Researcher: This site on a bacterial nuclear transport factor 2 family protein mixes small hydrophobic side chains with many arginines. How does a binder cover the greasy parts without leaving charges buried and unpaired? Our starting point is a 90-residue minibinder.

Target: MGRRPDPRARDHVRVTAAGRWAKAYERAWRAGDGEAAAALYAEDCVFRSHPFRELEDARAYMRRVVPEAEAPEVWFGEPVEEGDVAAVEYWALLVEPNGTESTIAGLHRIRFGPDGLVAEARDYWHLEPGHRRPPPEWGR

Starting binder: SNLNLAALSDAQFAKLAQEAVDEFDAYFDGEIPELSPEVFDSLMAVGELYFPDEMKGAEKMSKEELDEIFADVIDFLDEFLAEYEEKMAQ

A model of the two together, with the target as the first chain:
Amino acid sequence: MGRRPDPRARDHVRVTAAGRWAKAYERAWRAGDGEAAAALYAEDCVFRSHPFRELEDARAYMRRVVPEAEAPEVWFGEPVEEGDVAAVEYWALLVEPNGTESTIAGLHRIRFGPDGLVAEARDYWHLEPGHRRPPPEWGR
Amino acid sequence: SNLNLAALSDAQFAKLAQEAVDEFDAYFDGEIPELSPEVFDSLMAVGELYFPDEMKGAEKMSKEELDEIFADVIDFLDEFLAEYEEKMAQ
């Protein structure tokens, strides 16, 4: 079966565990769906939402924080992967219910378990007031 | 779709993809009259995850409209399978 380039495939969408995670998280975040985001993580995931924070319950964290922003504009970078470990950059323009705007840009470092769920994750990010769009070639 | 594609290993996803490609080819060629519920659900889930704009309103689409989207999903899965098979051969 001959195949011409699919315009959607030119965006370098990965279908690995990391690629599936990124697409699923993007969908969940845009929808404010904390349960969908939580379902990506193992119940016993070893998780820190910032490197200086203590270990946290990943599922509870996602249920709490994903719904906090209204319909964020989100970009996920192309995953960097080796074995069951990946690093995925993200950028989001956030609007709180009171109208306050902010921008978060960060990197989620992930180790996947044998069932495809996130078994360990650390999140690294910078947050600033107002909206700033990512640079043109960000996430490549 | 209730299928959580992010809760599959790459090997499990590759198996799902291969089964969907094989069955859709047979269906599209007229060898079988309809897709199994399992493959239909798989194609819906992949479509919803990777082609969300195109899947908008899918519950109201004609068979022909949905088949066109599924053909694109199959092309996408073929690309993944080619990459996956190359990786596993190393």

Modeller: Every structure and outcome here is a computed view of the interface, with no laboratory measurement behind it. Arginine offers both a charged tip for polar partners and a carbon stem to lie against. Initially, the binder's opening loop makes backbone hydrogen bonds to target R20, and binder D10 forms a salt bridge with it. Binder F13, Y50, F76 and F80 gather around target V15.

Researcher: Would I74A with D75N help or hurt the interaction?

Modeller: Help, by prediction, so this becomes the baseline. Binder I74 only grazes target R3, while D75 rests against it. Afterwards, A74 lies against target R4, and N75 hydrogen-bonds to target R4 and the P5 backbone while touching P7. Binder F24 and D25 also engage R4. The target's N-terminal loop seems better seated, though neither mutation can be credited alone.

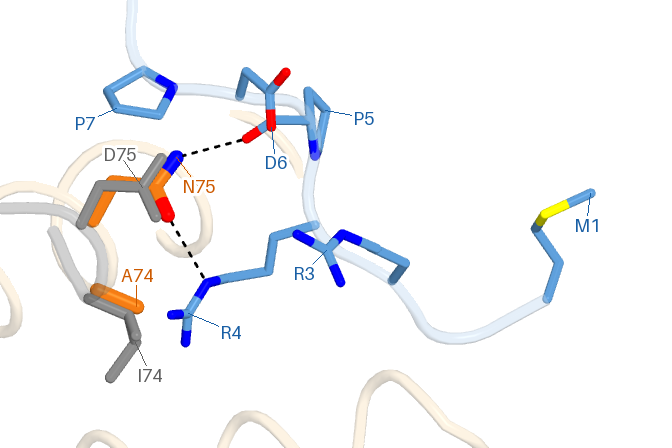
I74A and D75N near target R3, R4, P5 and P7, with old side chains gray, new ones orange and target residues blue. Only one of the repeated predictions is pictured each time, with dashes for its possible hydrogen bonds; only those that persist from model to model count as bonds in the text.

Researcher: Up, down or flat: binding after L5V, F28L and Y50F?

Modeller: Sharply up in the model, and all three join the baseline. Binder position 50 gives up a hydrogen bond to the target's R14 backbone, but its ring stays against V13, V15 and K23 and now meets R20. Binder V5 retains the backbone bond to R20, and L28 keeps target R4 while releasing G2 and R3. A ring without a hydroxyl may suit this hydrophobic patch, but the step doesn't isolate that effect.

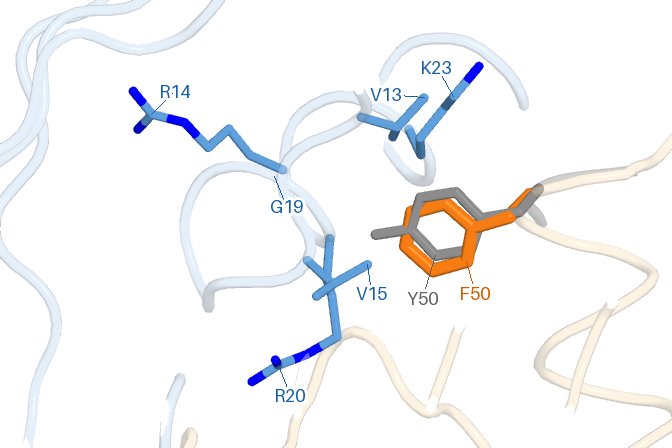
Y50F among target V13, R14, V15, R20 and K23.

Researcher: Pick the word for binding with A7I, L8W and F13E: stronger or weaker?

Modeller: Much weaker, as predicted, so the baseline stands. Beforehand, binder A7 skims target A39, D115 and L117, while the L8 backbone and F13 ring engage target R20. The variant cannot be placed reliably, so its contacts are unknown. Crowding in the loop or a charge replacing an aromatic ring could be responsible.

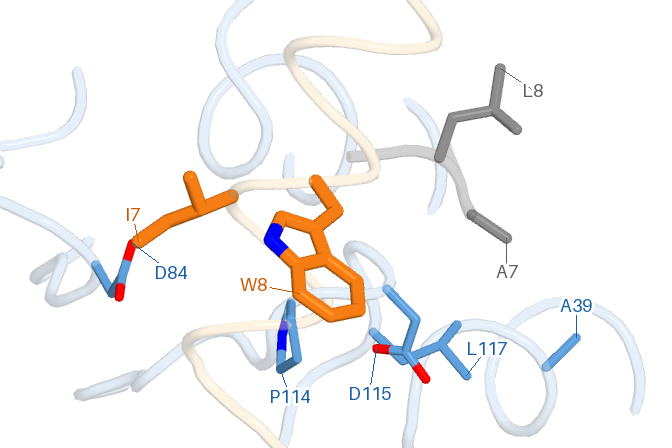
A7I and L8W laid onto the earlier design's pose, near target A39, P114, D115 and L117.

Researcher: Should I expect L8H to leave binding intact, or change it?

Modeller: Expect a large change for the worse. Binder H8 keeps the backbone bond to target R20. Binder F50 loses R20, although V5 gains packing there and E48 and L49 reach target R27. These exchanges don't readily explain the drop. Perhaps leucine supports the loop's shape in a way the more polar histidine cannot.

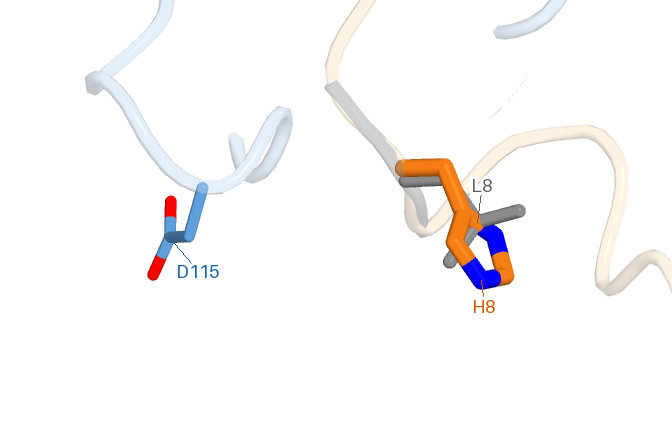
L8H beside target D115.

Researcher: Would D25L with F80L make a stronger or a weaker candidate?

Modeller: Far weaker, the prediction suggests. Binder position 25 loses its salt bridge to target R4, and binder F24 and L28 lose R4 too, although E79 picks it up. Binder L80 still touches target V15, but F50 no longer does. Either region could account for the loss in this step.

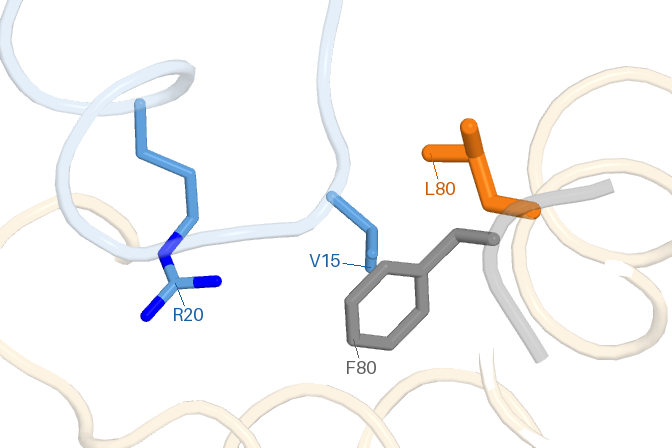
F80L near target V15 and R20.

Researcher: S9T: keep or toss, binding-wise?

Modeller: Either, since predicted binding is about the same, and the baseline retains serine. Binder T9 preserves the backbone bond to target R20 and adds contact with target D115, while binder F51 leaves target R10. A bond made through the backbone can plausibly tolerate this extra methyl group.

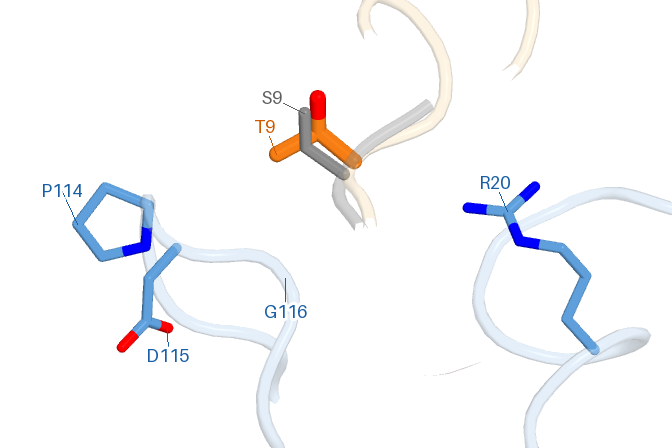
S9T near target R20, P114, D115 and G116.

Researcher: Would D25S help or hurt?

Modeller: Neither, really, in the model, so D25 stays. Serine gives up the salt bridge to target R4, and binder F24, L28 and A71 also lose touch with that arginine. Those contacts appear dispensable. That shifts suspicion in the D25L and F80L step toward F80L, although leucine at 25 could carry its own cost.

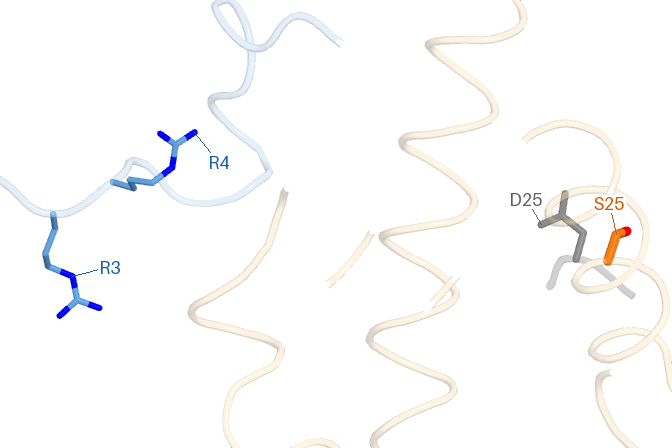
D25S beside target R3 and R4.

Researcher: Is binding up, down or flat after D78I?

Modeller: Flat, by prediction, and the baseline is unchanged. Binder D78 pairs with target R4, whereas isoleucine finds no lasting partner. The binder shifts, with its F24, D25 and L28 leaving R4 and its L49 meeting target R20. Again, an individual salt bridge to R4 seems to count for little.

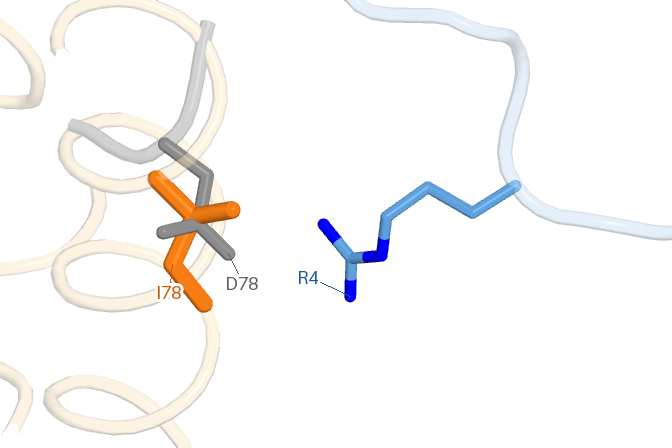
D78I beside target R4.

Researcher: Which word fits binding with F76A: stronger or weaker?

Modeller: Much stronger, as computed, and this becomes the baseline. Binder F76 rests on target V13 and V15, which alanine scarcely reaches. However, binder F51 now meets V13, F50 reaches target G19, and V5 lies against target R20. The binder's S9 bond to R20 and D10 contact with target T16 are lost. My inference is that the bulky ring keeps neighbouring side chains from settling onto the target.

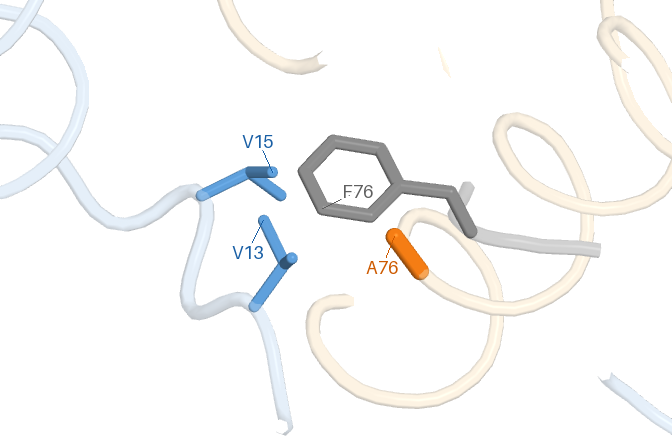
F76A near target V13 and V15.

Researcher: Should V5Y, D10M and E54Q together leave binding intact, or change it?

Modeller: Change it, greatly for the worse in the prediction. In the baseline, binder V5 and D10 both hold target R20, while E54 has no consistent partner. No dependable arrangement emerges for the variant. Disruption around R20 is plausible, but the mutations can't be separated here.

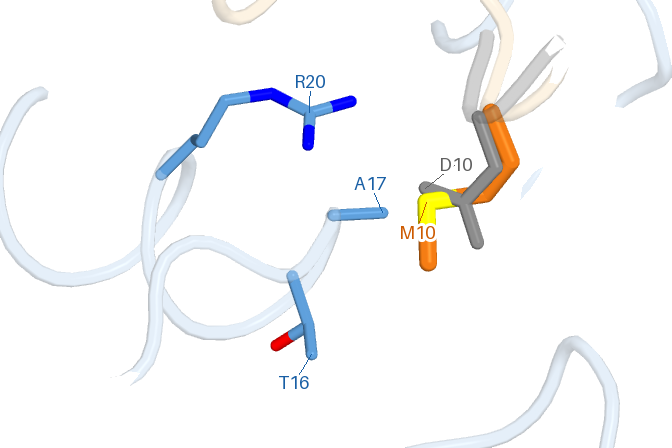
D10M laid onto the earlier design's pose, near target T16, A17 and R20.

Researcher: Is D10L alone a stronger or a weaker candidate?

Modeller: A far weaker one, the model suggests. Leucine is roughly aspartate's shape but cannot form its salt bridge with target R20, and the binder's placement again becomes uncertain. This single mutation points to the carboxylate at binder position 10 as an anchor.

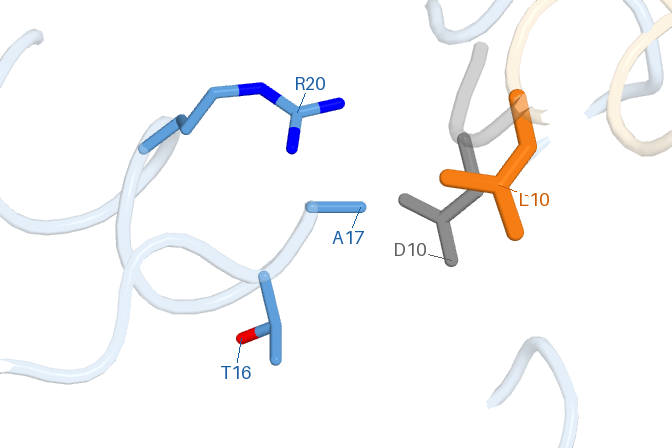
D10L superimposed on the earlier design's pose, with target T16, A17 and R20.

Researcher: V5K, D10E and E54D: keep or toss?

Modeller: Toss, because predicted binding worsens. Binder K5 and E10 both let go of target R20, as do A6 and the L8 backbone. New contacts, including a salt bridge from binder D54 to target R10, don't compensate. Glutamate may be too long, or lysine may be repelled by R20. Retaining a negative charge at position 10 is not enough in this combination.

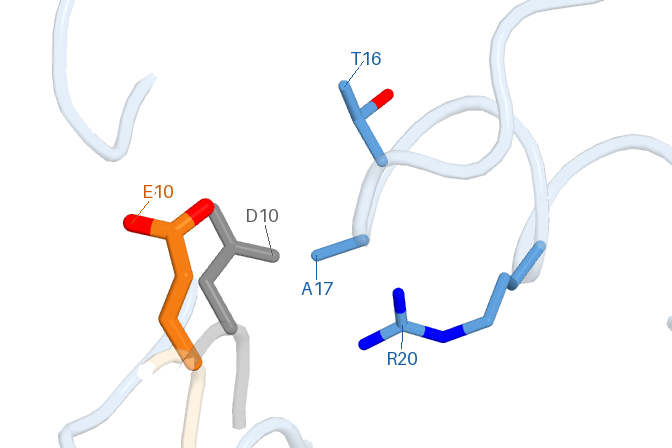
D10E near target T16, A17 and R20.

Researcher: Would A6P with L8Y help or hurt?

Modeller: Hurt badly, according to the prediction. Binder position 6 moves from target R20 to A24 and L40, while binder Y8 keeps the backbone bond to R20. Proline restricts the backbone and tyrosine adds bulk, so either could distort the loop around that arginine.

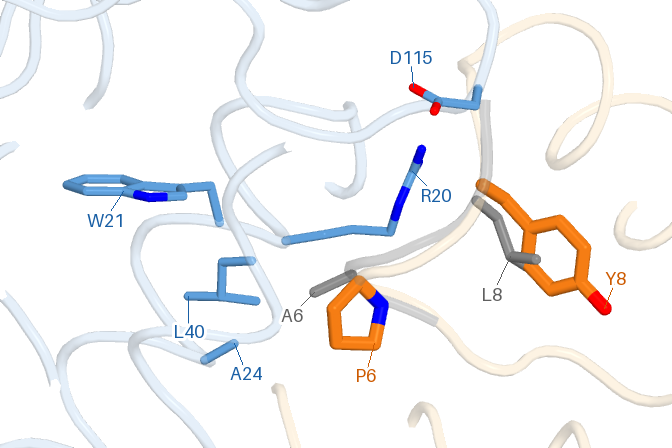
A6P and L8Y near target R20, A24, L40 and D115.

Researcher: Up, down or flat with E68M?

Modeller: Flat, as modelled, so it isn't carried forward. Binder E68 has no regular contact with the target, and methionine reaches target P5. An extra touch on that probably mobile loop seems to add little.

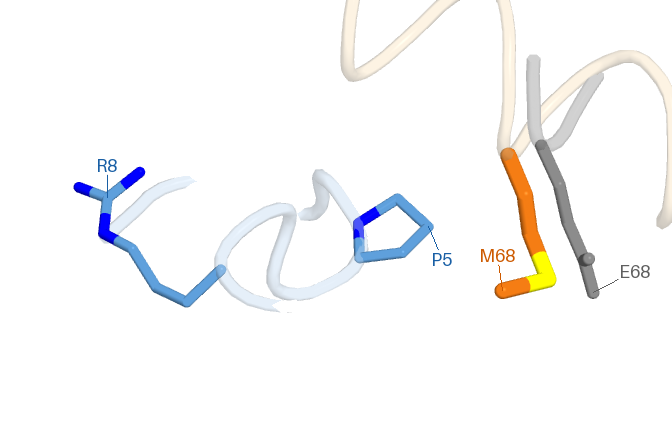
E68M near target P5 and R8.

Researcher: Stronger or weaker: which describes binding with L8V, E79F and E83L?

Modeller: Weaker, by a wide predicted margin. Binder V8 keeps the backbone bond to target R20, and F79 rests on target H12, which E79 only brushes. Binder position 83 loses its salt bridge to target R14. That loss may matter, or valine may support the loop less well than leucine. Every variant replacing binder L8 fares much worse, though only L8H isolates the position.

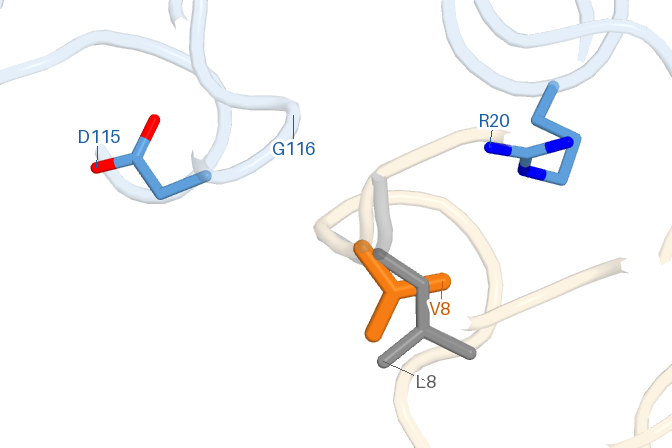
L8V near target R20, D115 and G116.

Researcher: Should I expect D25E, L49P and F50I to preserve binding or change it?

Modeller: Expect it to become much worse. Binder L49 spans target R20, K23 and A24, but proline retains only K23. Binder I50 keeps target V13 and V15 while losing G19, R20 and K23, and binder E25 drops the bridge to target R4. Since D25S tolerates losing that bridge, I suspect proline's strain on the helix or isoleucine's shorter reach.

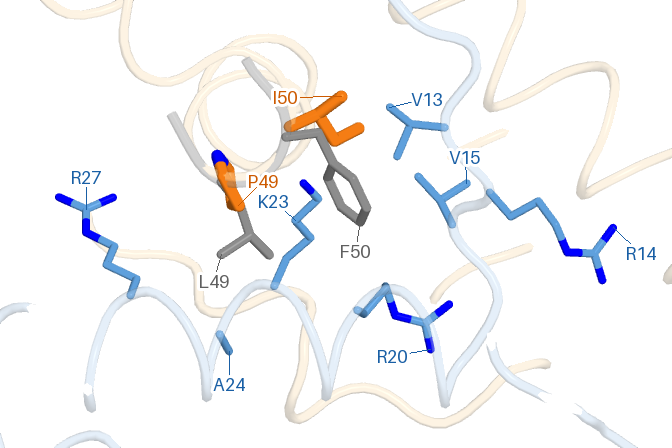
L49P and F50I among target V13, V15, R20, K23 and A24.

Researcher: Would L49A with F51D be a stronger or a weaker candidate?

Modeller: Much weaker, it seems from the model. Binder A49 loses leucine's packing and only skims target K23 and R27. Binder position 51 leaves target V13, and its new aspartate hardly reaches target R10. Both mutations remove hydrophobic coverage, a likely cause, though their shares are unknown.

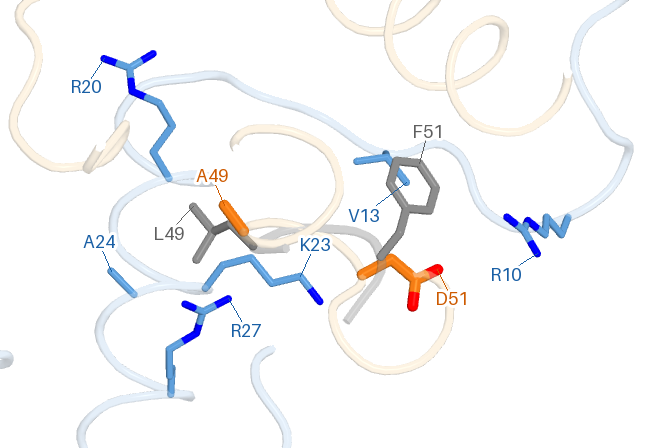
L49A and F51D near target R10, V13, R20, K23, A24 and R27.

Researcher: Which design ranks best overall?

Modeller: The one carrying L5V, F28L, Y50F, I74A, D75N and F76A. It is predicted to bind far better than the start, with a confidently modelled interface.

Its sequence: SNLNVAALSDAQFAKLAQEAVDEFDAYLDGEIPELSPEVFDSLMAVGELFFPDEMKGAEKMSKEELDEIFADVANALDEFLAEYEEKMAQ

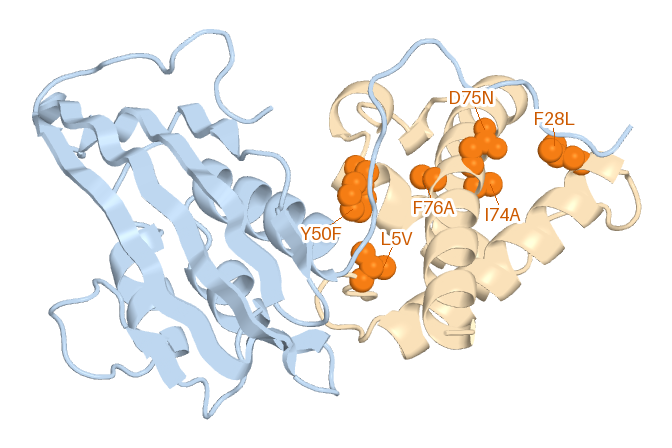
The whole final complex, with the target pale blue, the binder pale orange and side chains that differ from the start as orange spheres.

Researcher: So what does this target want from a binder?

Modeller: The predictions favor surrounding target R20 with aspartate at binder position 10, backbone hydrogen bonds from positions 5 and 8, and packing from V5, A6 and F13. They prefer leucine at 8, even though its bond to the target uses the backbone.

They also favor hydrophobic binder residues L49, F50 and F51 across the patch from target V13 to A24, with binder F80 beside target V15 and a small alanine at binder position 76. Binder A74 and N75 suit the target's N-terminal loop as a pair. The salt bridges from binder D25 and D78 to target R4 each look optional, while the value of binder E83 pairing with target R14 is unresolved.

The predictions argue against removing the binder's position 10 carboxylate, replacing its L8, stripping hydrophobic bulk from positions 49 to 51, or crowding that patch with a ring at 76.